Side-chain requirements of a nanobody modelled against an mRNA interferase

The target was an mRNA interferase from an Actinomycetota bacterium, possibly a single domain of it, with the sequence: MTRYGAARPARPDKVERGQIWIVDFEPVLGKEMNKERPALVLSYDILNSSGWRLATVIPFSTKRMEGNELRLEVRPPLGGLRETSFAVCDYLRTISQARLMSYLGRLPAGLISEIGERVRISLEI

The starting binder was a nanobody (VHH) of 114 residues, with the sequence: DVQLQESGGGLVQAGGSLRLSCAASGSISKFWISGWWRQAPGKEREFVARIVSNGGTDLADSVKGRFTISIDSAENTLALQMNRLKPEDTAVYYCFAQNDDKYWGQGTQVTVSS

The predicted pose of the binder on its target:
């Protein structure tokens, strides 16, 4: 049984690939991913530690969107998520680390790899 | 559709305490972010406190050390414990919860008299 509000993982000192954070995506334009929501840090740790304080992230949505192969289902409690969520792999965004609000947890390596594969597909690389 | 209903507001003297509660029609613990905002007459709605899905909390600087936010998933309640209240805390307090969609309660009045 997961207890909400009882305990939380300590905020890490450094941003690293595989971490999930609540990210503030605002302001946005048009159909860009908006609001505060969970997102996976996908950028490699050389970029994450570079002093430019950037990270490339993959946002999550709770909406399945049938037929969309670029959304990967992630079930709780993985990554600190409390509800079944979908990594929206074609909405990758490089952001300032200042947008990283609250640390949720770390995603297993296998799921990080599956998300990476969908990013490669979305970019034809 | 999620409905949020605040309770626990009222009139209190400065230095006193109130506990606000927010009942949700769905599971409050599944939201990415839940919290409280407030709006004083003639002012913009302002952030007070939030709790995120793993239990982490953030509070506005003006209320740190005085207010505490919590969720009890067994009781399905979001609570704001407000201690050492000041007249400047007078406002309508709104419960807020968010995943892909945003939900707001109708508000509860808190009035702090000197």

The site combined strands of the target, carrying Glu36, Arg37, Ser61 and Leu104, with loops rich in basic residues, among them Lys35, Lys63 and Arg82. Binder residues are numbered sequentially, without an antibody scheme. The binder's CDR1 lay against the strands, its CDR2 reached towards the target's Arg82 and N-terminal segment, and its CDR3 met the stretches around the target's Lys35 and Thr62. All structures and outcomes described here were predicted by computation, and none was measured. Each mutant was made from the running best and compared with it.

Under the Lys102Glu edit in CDR3, interaction with the target was predicted to be favoured. Both side chains packed against the target's Lys35, so the gain plausibly came from replacing a like charge with an opposite one, although no salt bridge appeared. The binder's Asn99 also gained packing on the target's Thr62 and a hydrogen bond to its Glu83. This mutant became the running best.

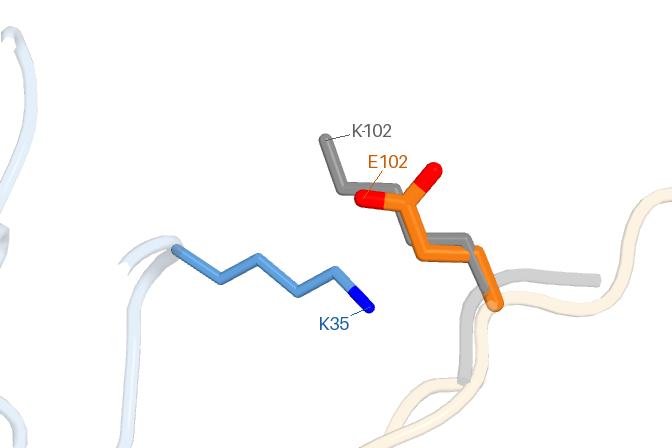
Lys102Glu beside the target's Lys35, with the old side chain in gray, the new one in orange and target residues in blue. Throughout, dashed lines are the polar contacts of just the one model drawn; the discussion ignores those that don't recur across predictions.

When Thr57Glu in CDR2 and Asp101Gln and Glu102Tyr in CDR3 were introduced together, predicted binding weakened. Position 57 only grazed the target's Arg8 in either form, and Tyr102 still packed on the target's Lys35. Gln101 lost a faint contact with the target's Lys63, and the binder's Asp100 stopped packing on that lysine. Removing acidic groups from this basic patch may have been costly, but no edit could be singled out, and none was kept.

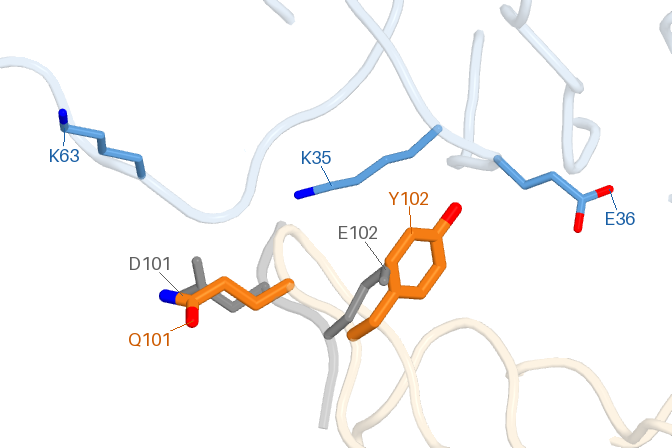
Glu102Tyr and Asp101Gln with the target's Lys35, Glu36 and Lys63.

Edited by Ser53Asp in CDR2, the binder was expected to bind less strongly. The aspartate gained a salt bridge with the target's Arg82 and packing on its Leu104, but gave up the serine's hydrogen bond to the backbone of target Gly80. Elsewhere, the binder's Trp32, Ile33 and Arg50 lost contact with the target's Phe60, Ile22 and Ser102, respectively. A carboxylate may have been poorly accommodated beside the leucine, despite its new partner. Serine was retained.

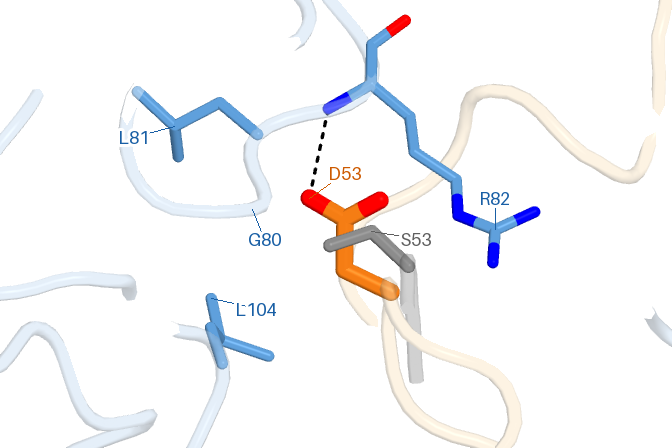
Ser53Asp among the target's Gly80, Leu81, Arg82 and Leu104.

The main predicted effect of Asp100Leu in CDR3 was to weaken the interaction greatly, leaving no reliable model of the complex. Asp100 had formed a salt bridge with the target's Arg37 and hydrogen bonds with its Ser61 and Thr62, while its backbone bonded to target Lys35. Leucine offers neither charge nor side-chain hydrogen bonding, which suggested that this polar network anchored the loop. The edit was discarded.

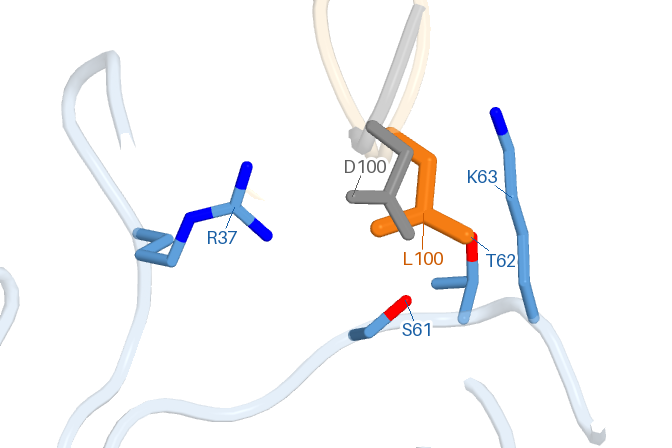
Asp100Leu laid onto the earlier design's pose, with the target's Arg37, Ser61, Thr62 and Lys63.

The combination of Trp32Leu in CDR1, Asp58Thr in CDR2 and Asp100Ser in CDR3 was computed to be strongly affinity-reducing, and again the binder could not be placed with confidence. Trp32 had covered the target's Arg37, Pro38, Phe60, Ser61 and Thr62 and bonded to its Ser85, while Asp58 had bonded to target Ser102. Losing the carboxylate at position 100 might have sufficed, but the smaller side chain at 32 could also have contributed. The running best stood.

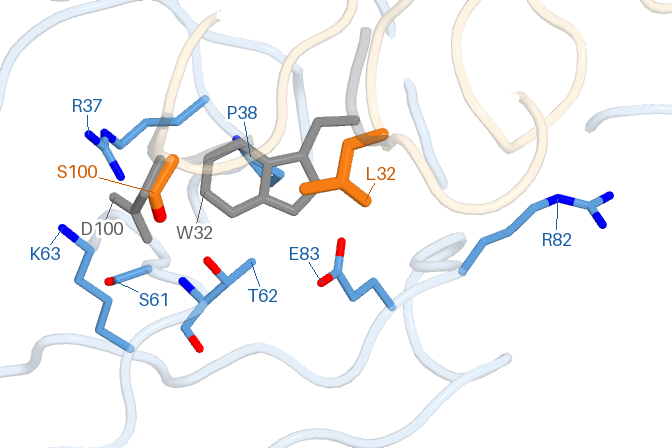
Trp32Leu and Asp100Ser laid onto the earlier design's pose, with target residues including Arg37, Pro38, Ser61 and Thr62.

With Ile51Trp in CDR2, the modelled interaction was favoured. The contacts did not explain this: isoleucine had no stable partner in the running best, and tryptophan merely brushed the target's Arg8. The binder's Trp32, Ile33 and Arg50 even lost the same contacts as under Ser53Asp, so those losses alone were unlikely to explain that earlier result. The mutant became the running best.

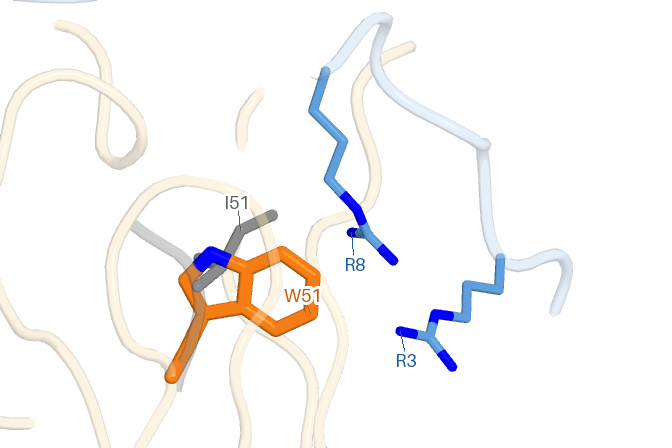
Ile51Trp near the target's Arg3 and Arg8.

Introducing Ser53Thr and Gly56Asp in CDR2, together with Asn99Asp in CDR3, improved predicted binding by a large margin. Gly56 had scarcely reached the target's Ser102, whereas Asp56 hydrogen-bonded to it and formed a salt bridge with target Arg8. Position 53 exchanged contacts with the target's Ile22 and Ser102 for a backbone hydrogen bond to its Arg82 and packing on its Leu104. Asp99 still packed on target Thr62, though close to the like charge of target Glu83. The binder's Lys30 gained packing on that glutamate, while its Val52 lost packing on target Ile22. This mutant could not apportion the gain, and all three edits were carried forward.

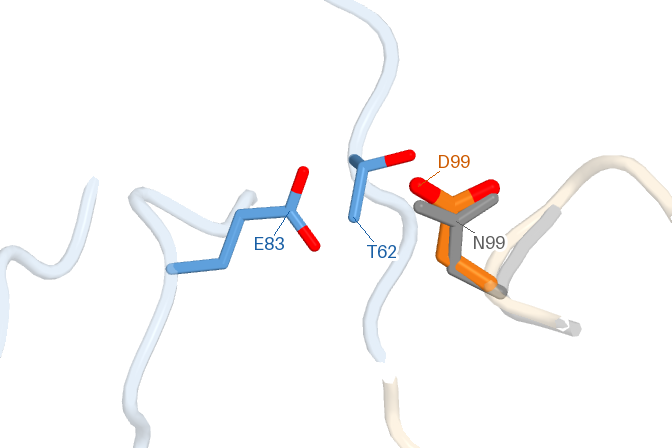
Asn99Asp with the target's Thr62 and Glu83.

Edited by Phe31Leu in CDR1, the binder was predicted to bind about as strongly as before. Phenylalanine had made no persistent contact, and leucine only skimmed the target's Glu83. Packing on that glutamate passed from the binder's Lys30 to its Asp99, and the binder's Gln98 stopped packing on target Lys35. Position 31 appeared peripheral, and phenylalanine stayed.

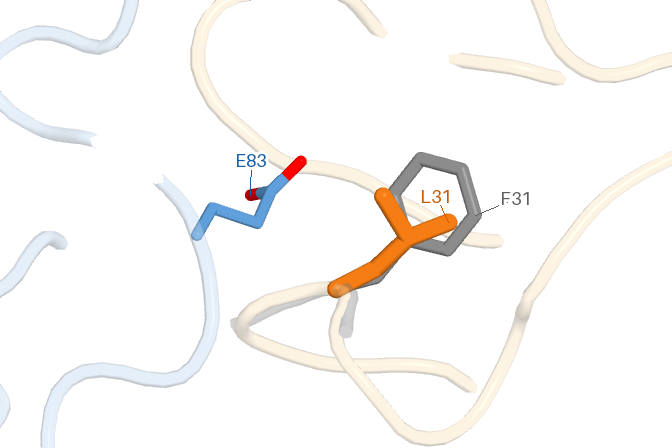
Phe31Leu near the target's Glu83.

The reversion Asp99Asn left the predicted interaction essentially alone. It removed the like charge beside the target's Glu83, but kept only light contact with target Thr62, and the binder's Lys30 no longer packed on Glu83. The earlier large gain therefore probably arose from the CDR2 edits. Asp99 remained in the running best.

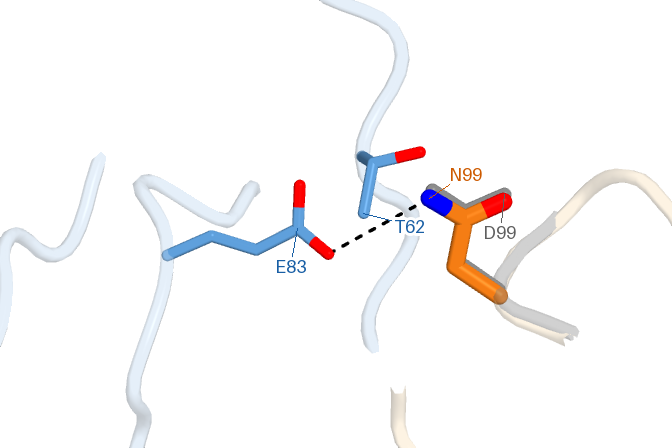
Asp99Asn with the target's Thr62 and Glu83.

Asp99Glu was computed to be affinity-neutral. The longer acid packed on the target's Thr62 and lay near its Glu83 just as aspartate had, suggesting room for an extra methylene but nothing to gain from it. It was not adopted.

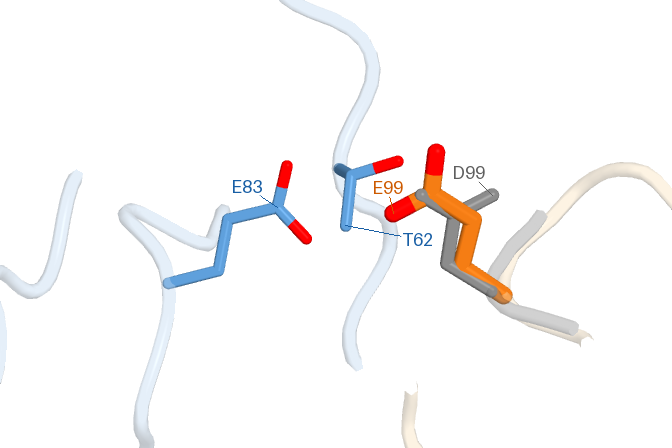
Asp99Glu beside the target's Thr62 and Glu83.

Under Ile33Leu in CDR1 with Arg50Glu and Thr53Asp in CDR2, interaction was predicted to be heavily disfavoured, and no dependable binding pose emerged. The binder's Ile33 had packed on the target's Glu36, and its Arg50 had formed a salt bridge with the same residue. Reversing that charge would be expected to turn attraction into repulsion, but aspartate at 53 had already fared poorly alone, so the cause remained uncertain. All three edits were dropped.

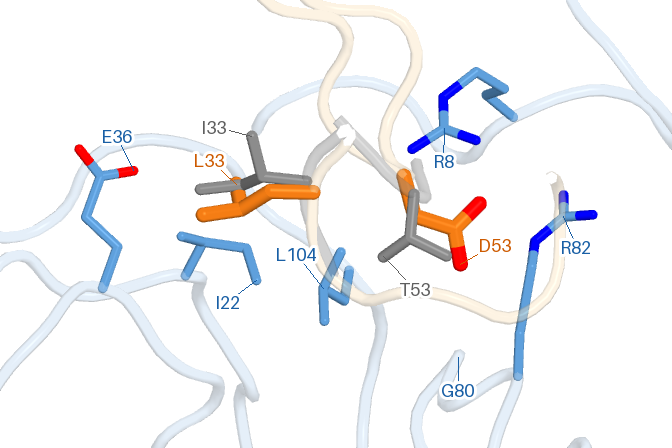
Thr53Asp and Ile33Leu, with target residues including Ile22, Glu36, Arg82 and Leu104.

When Gln98Arg was introduced into CDR3, predicted binding stayed about the same. Glutamine had packed on the target's Lys35 and bonded to the backbone of its Glu36, whereas arginine formed a salt bridge with Glu36. The binder's Glu102 also lost its packing on target Lys35, while its Asp99 gained packing on target Glu83. The gains and losses seemed to cancel, and glutamine was kept.

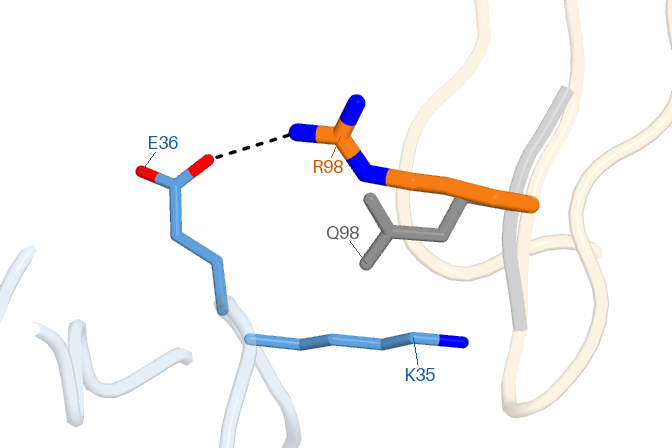
Gln98Arg with the target's Lys35 and Glu36.

Carrying Trp32Tyr in CDR1 and the CDR2 reversions Trp51Ile and Thr53Ser, the binder was expected to bind less strongly. Tyr32 retained most of the tryptophan's contacts but missed the target's Ser61. Ile51 packed on target Tyr4, while Ser53 kept the backbone bond to target Arg82 but lost the packing on target Leu104. The binder's Asn54 and Asp99 also came away from the target's Pro9 and Thr62, respectively. Smaller side chains may have filled the site less well, though their separate effects were unresolved. The running best was unchanged.

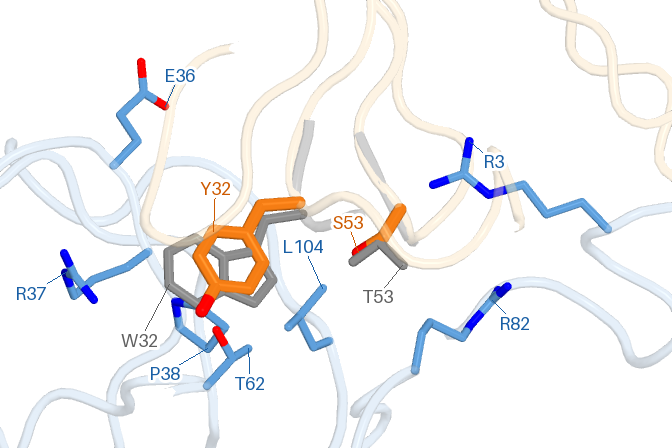
Trp32Tyr and Thr53Ser, with target residues including Arg37, Pro38, Thr62, Arg82 and Leu104.

Together, Val52Ile, Asn54Ser and Gly55Glu in CDR2 weakened the modelled interaction. Asn54 had packed on the target's Pro9 and Leu104 and bonded to the backbone of its Tyr103, whereas serine just grazed target Arg8. Glu55 formed a salt bridge with that arginine but lost the glycine's backbone bonds to the target's Arg3 and Arg8. Ile52 packed on target Ser102, and backbone bonding to target Arg82 passed from the binder's Thr53 to its Ser29, Phe31, Trp32 and Ile52. The binder appeared to have shifted into a less favourable fit, and these edits were set aside.

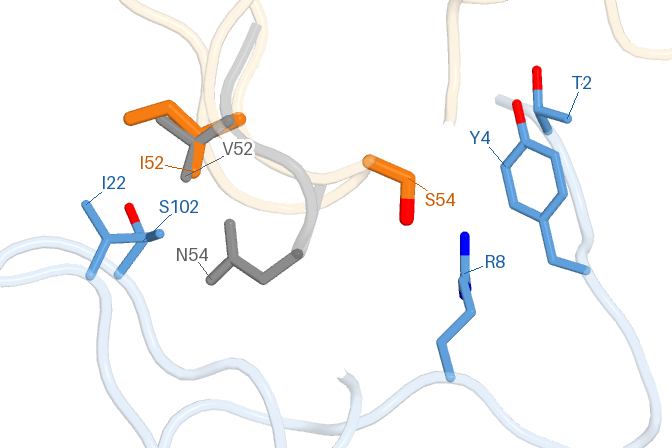
Asn54Ser and Val52Ile, with the old binder laid onto the new pose, beside the target's Thr2, Tyr4, Arg8, Ile22 and Ser102.

Asp56Asn in CDR2 was predicted to be affinity-reducing. The amide kept the hydrogen bond to the target's Ser102, but its link to target Arg8 changed from a salt bridge to a hydrogen bond. Since the two side chains are nearly the same shape, the comparison pointed to the negative charge itself as valuable. Aspartate was retained.

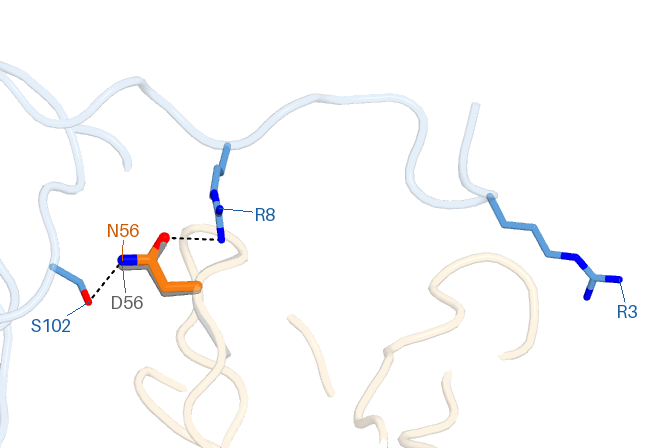
Asp56Asn with the target's Arg3, Arg8 and Ser102.

Under Asp99Leu in CDR3, the computed interaction was largely unaffected. Leucine packed on the target's Thr62 and removed the like charge near its Glu83, while the binder's Lys30 lost its packing there. Acidic, amide and hydrophobic side chains had thus fared alike at this position, in sharp contrast to the neighbouring position 100. The edit was not carried forward.

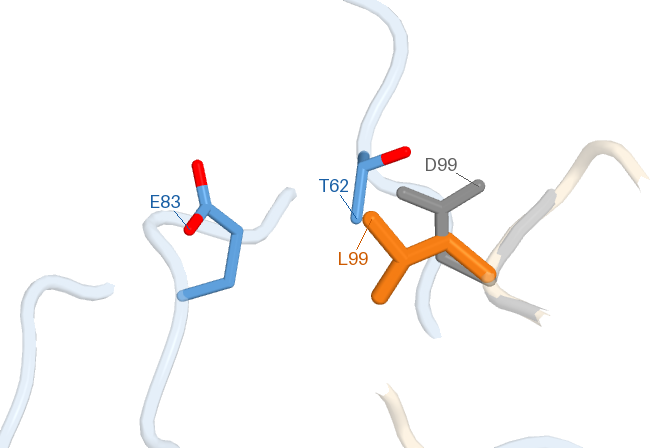
Asp99Leu beside the target's Thr62 and Glu83.

With Trp51Gln introduced into CDR2, predicted binding stayed about the same. Tryptophan had made only marginal contact with the target's Arg3 and glutamine made no lasting contact, although the binder's Val52 gained packing on target Ser102. The earlier benefit of Ile51Trp may therefore have come from removing isoleucine, perhaps through the shape of the loop, more than from adding an aromatic ring. Tryptophan stayed.

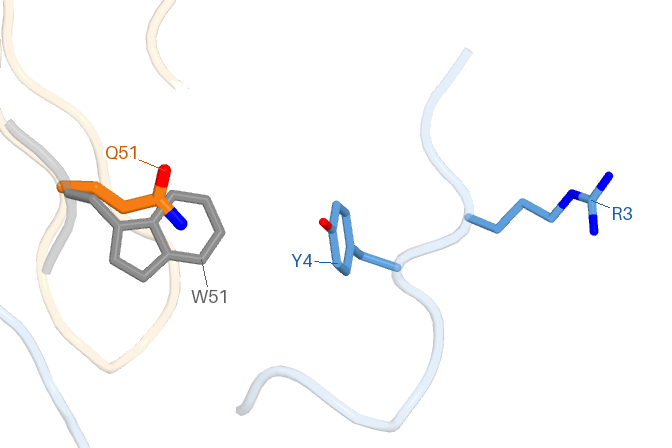
Trp51Gln near the target's Arg3 and Tyr4.

The best design overall combined Ile51Trp, Ser53Thr, Gly56Asp, Asn99Asp and Lys102Glu. It was predicted to bind far better than the starting nanobody, through a confidently modelled interface that also included a salt bridge from the binder's Lys30 to the target's Glu83. Its sequence was: DVQLQESGGGLVQAGGSLRLSCAASGSISKFWISGWWRQAPGKEREFVARWVTNGDTDLADSVKGRFTISIDSAENTLALQMNRLKPEDTAVYYCFAQDDDEYWGQGTQVTVSS

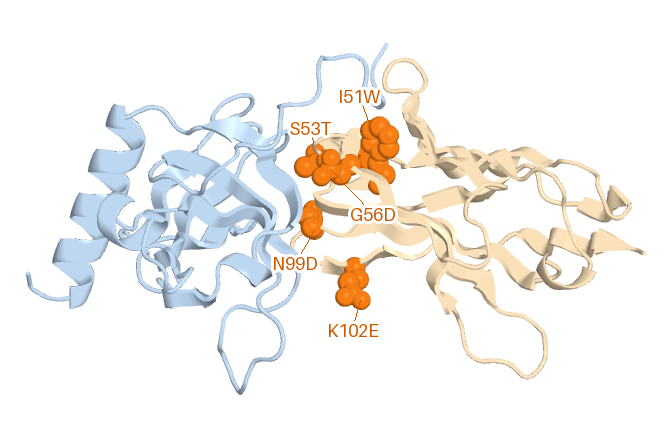
The whole final complex, with the target in pale blue, the binder in pale orange and the side chains that differ from the start as orange spheres.

For this target, the predictions favoured acidic side chains placed at particular basic sites. Single edits supported aspartate at binder position 100, facing the target's Arg37, Ser61 and Thr62, aspartate at 56, facing its Arg8 and Ser102, and glutamate over lysine at 102, beside its Lys35. Combined edits suggested, less firmly, keeping the binder's broad Trp32 over the target's Arg37 and Pro38, its basic Arg50 opposite target Glu36, its small, neutral Thr53 against target Leu104, and its Asn54 and Gly55 for their bonds involving backbone atoms. Binder positions 31, 98 and 99 tolerated the replacements tried, and 51 accepted tryptophan or glutamine, with tryptophan preferred to isoleucine. The predictions argued against leucine at 100, loss of the charge at 56, aspartate at 53 and probably an acid at 50. A new salt bridge was not sufficient in itself, since several mutants gained one while giving up other contacts and were predicted to bind no better.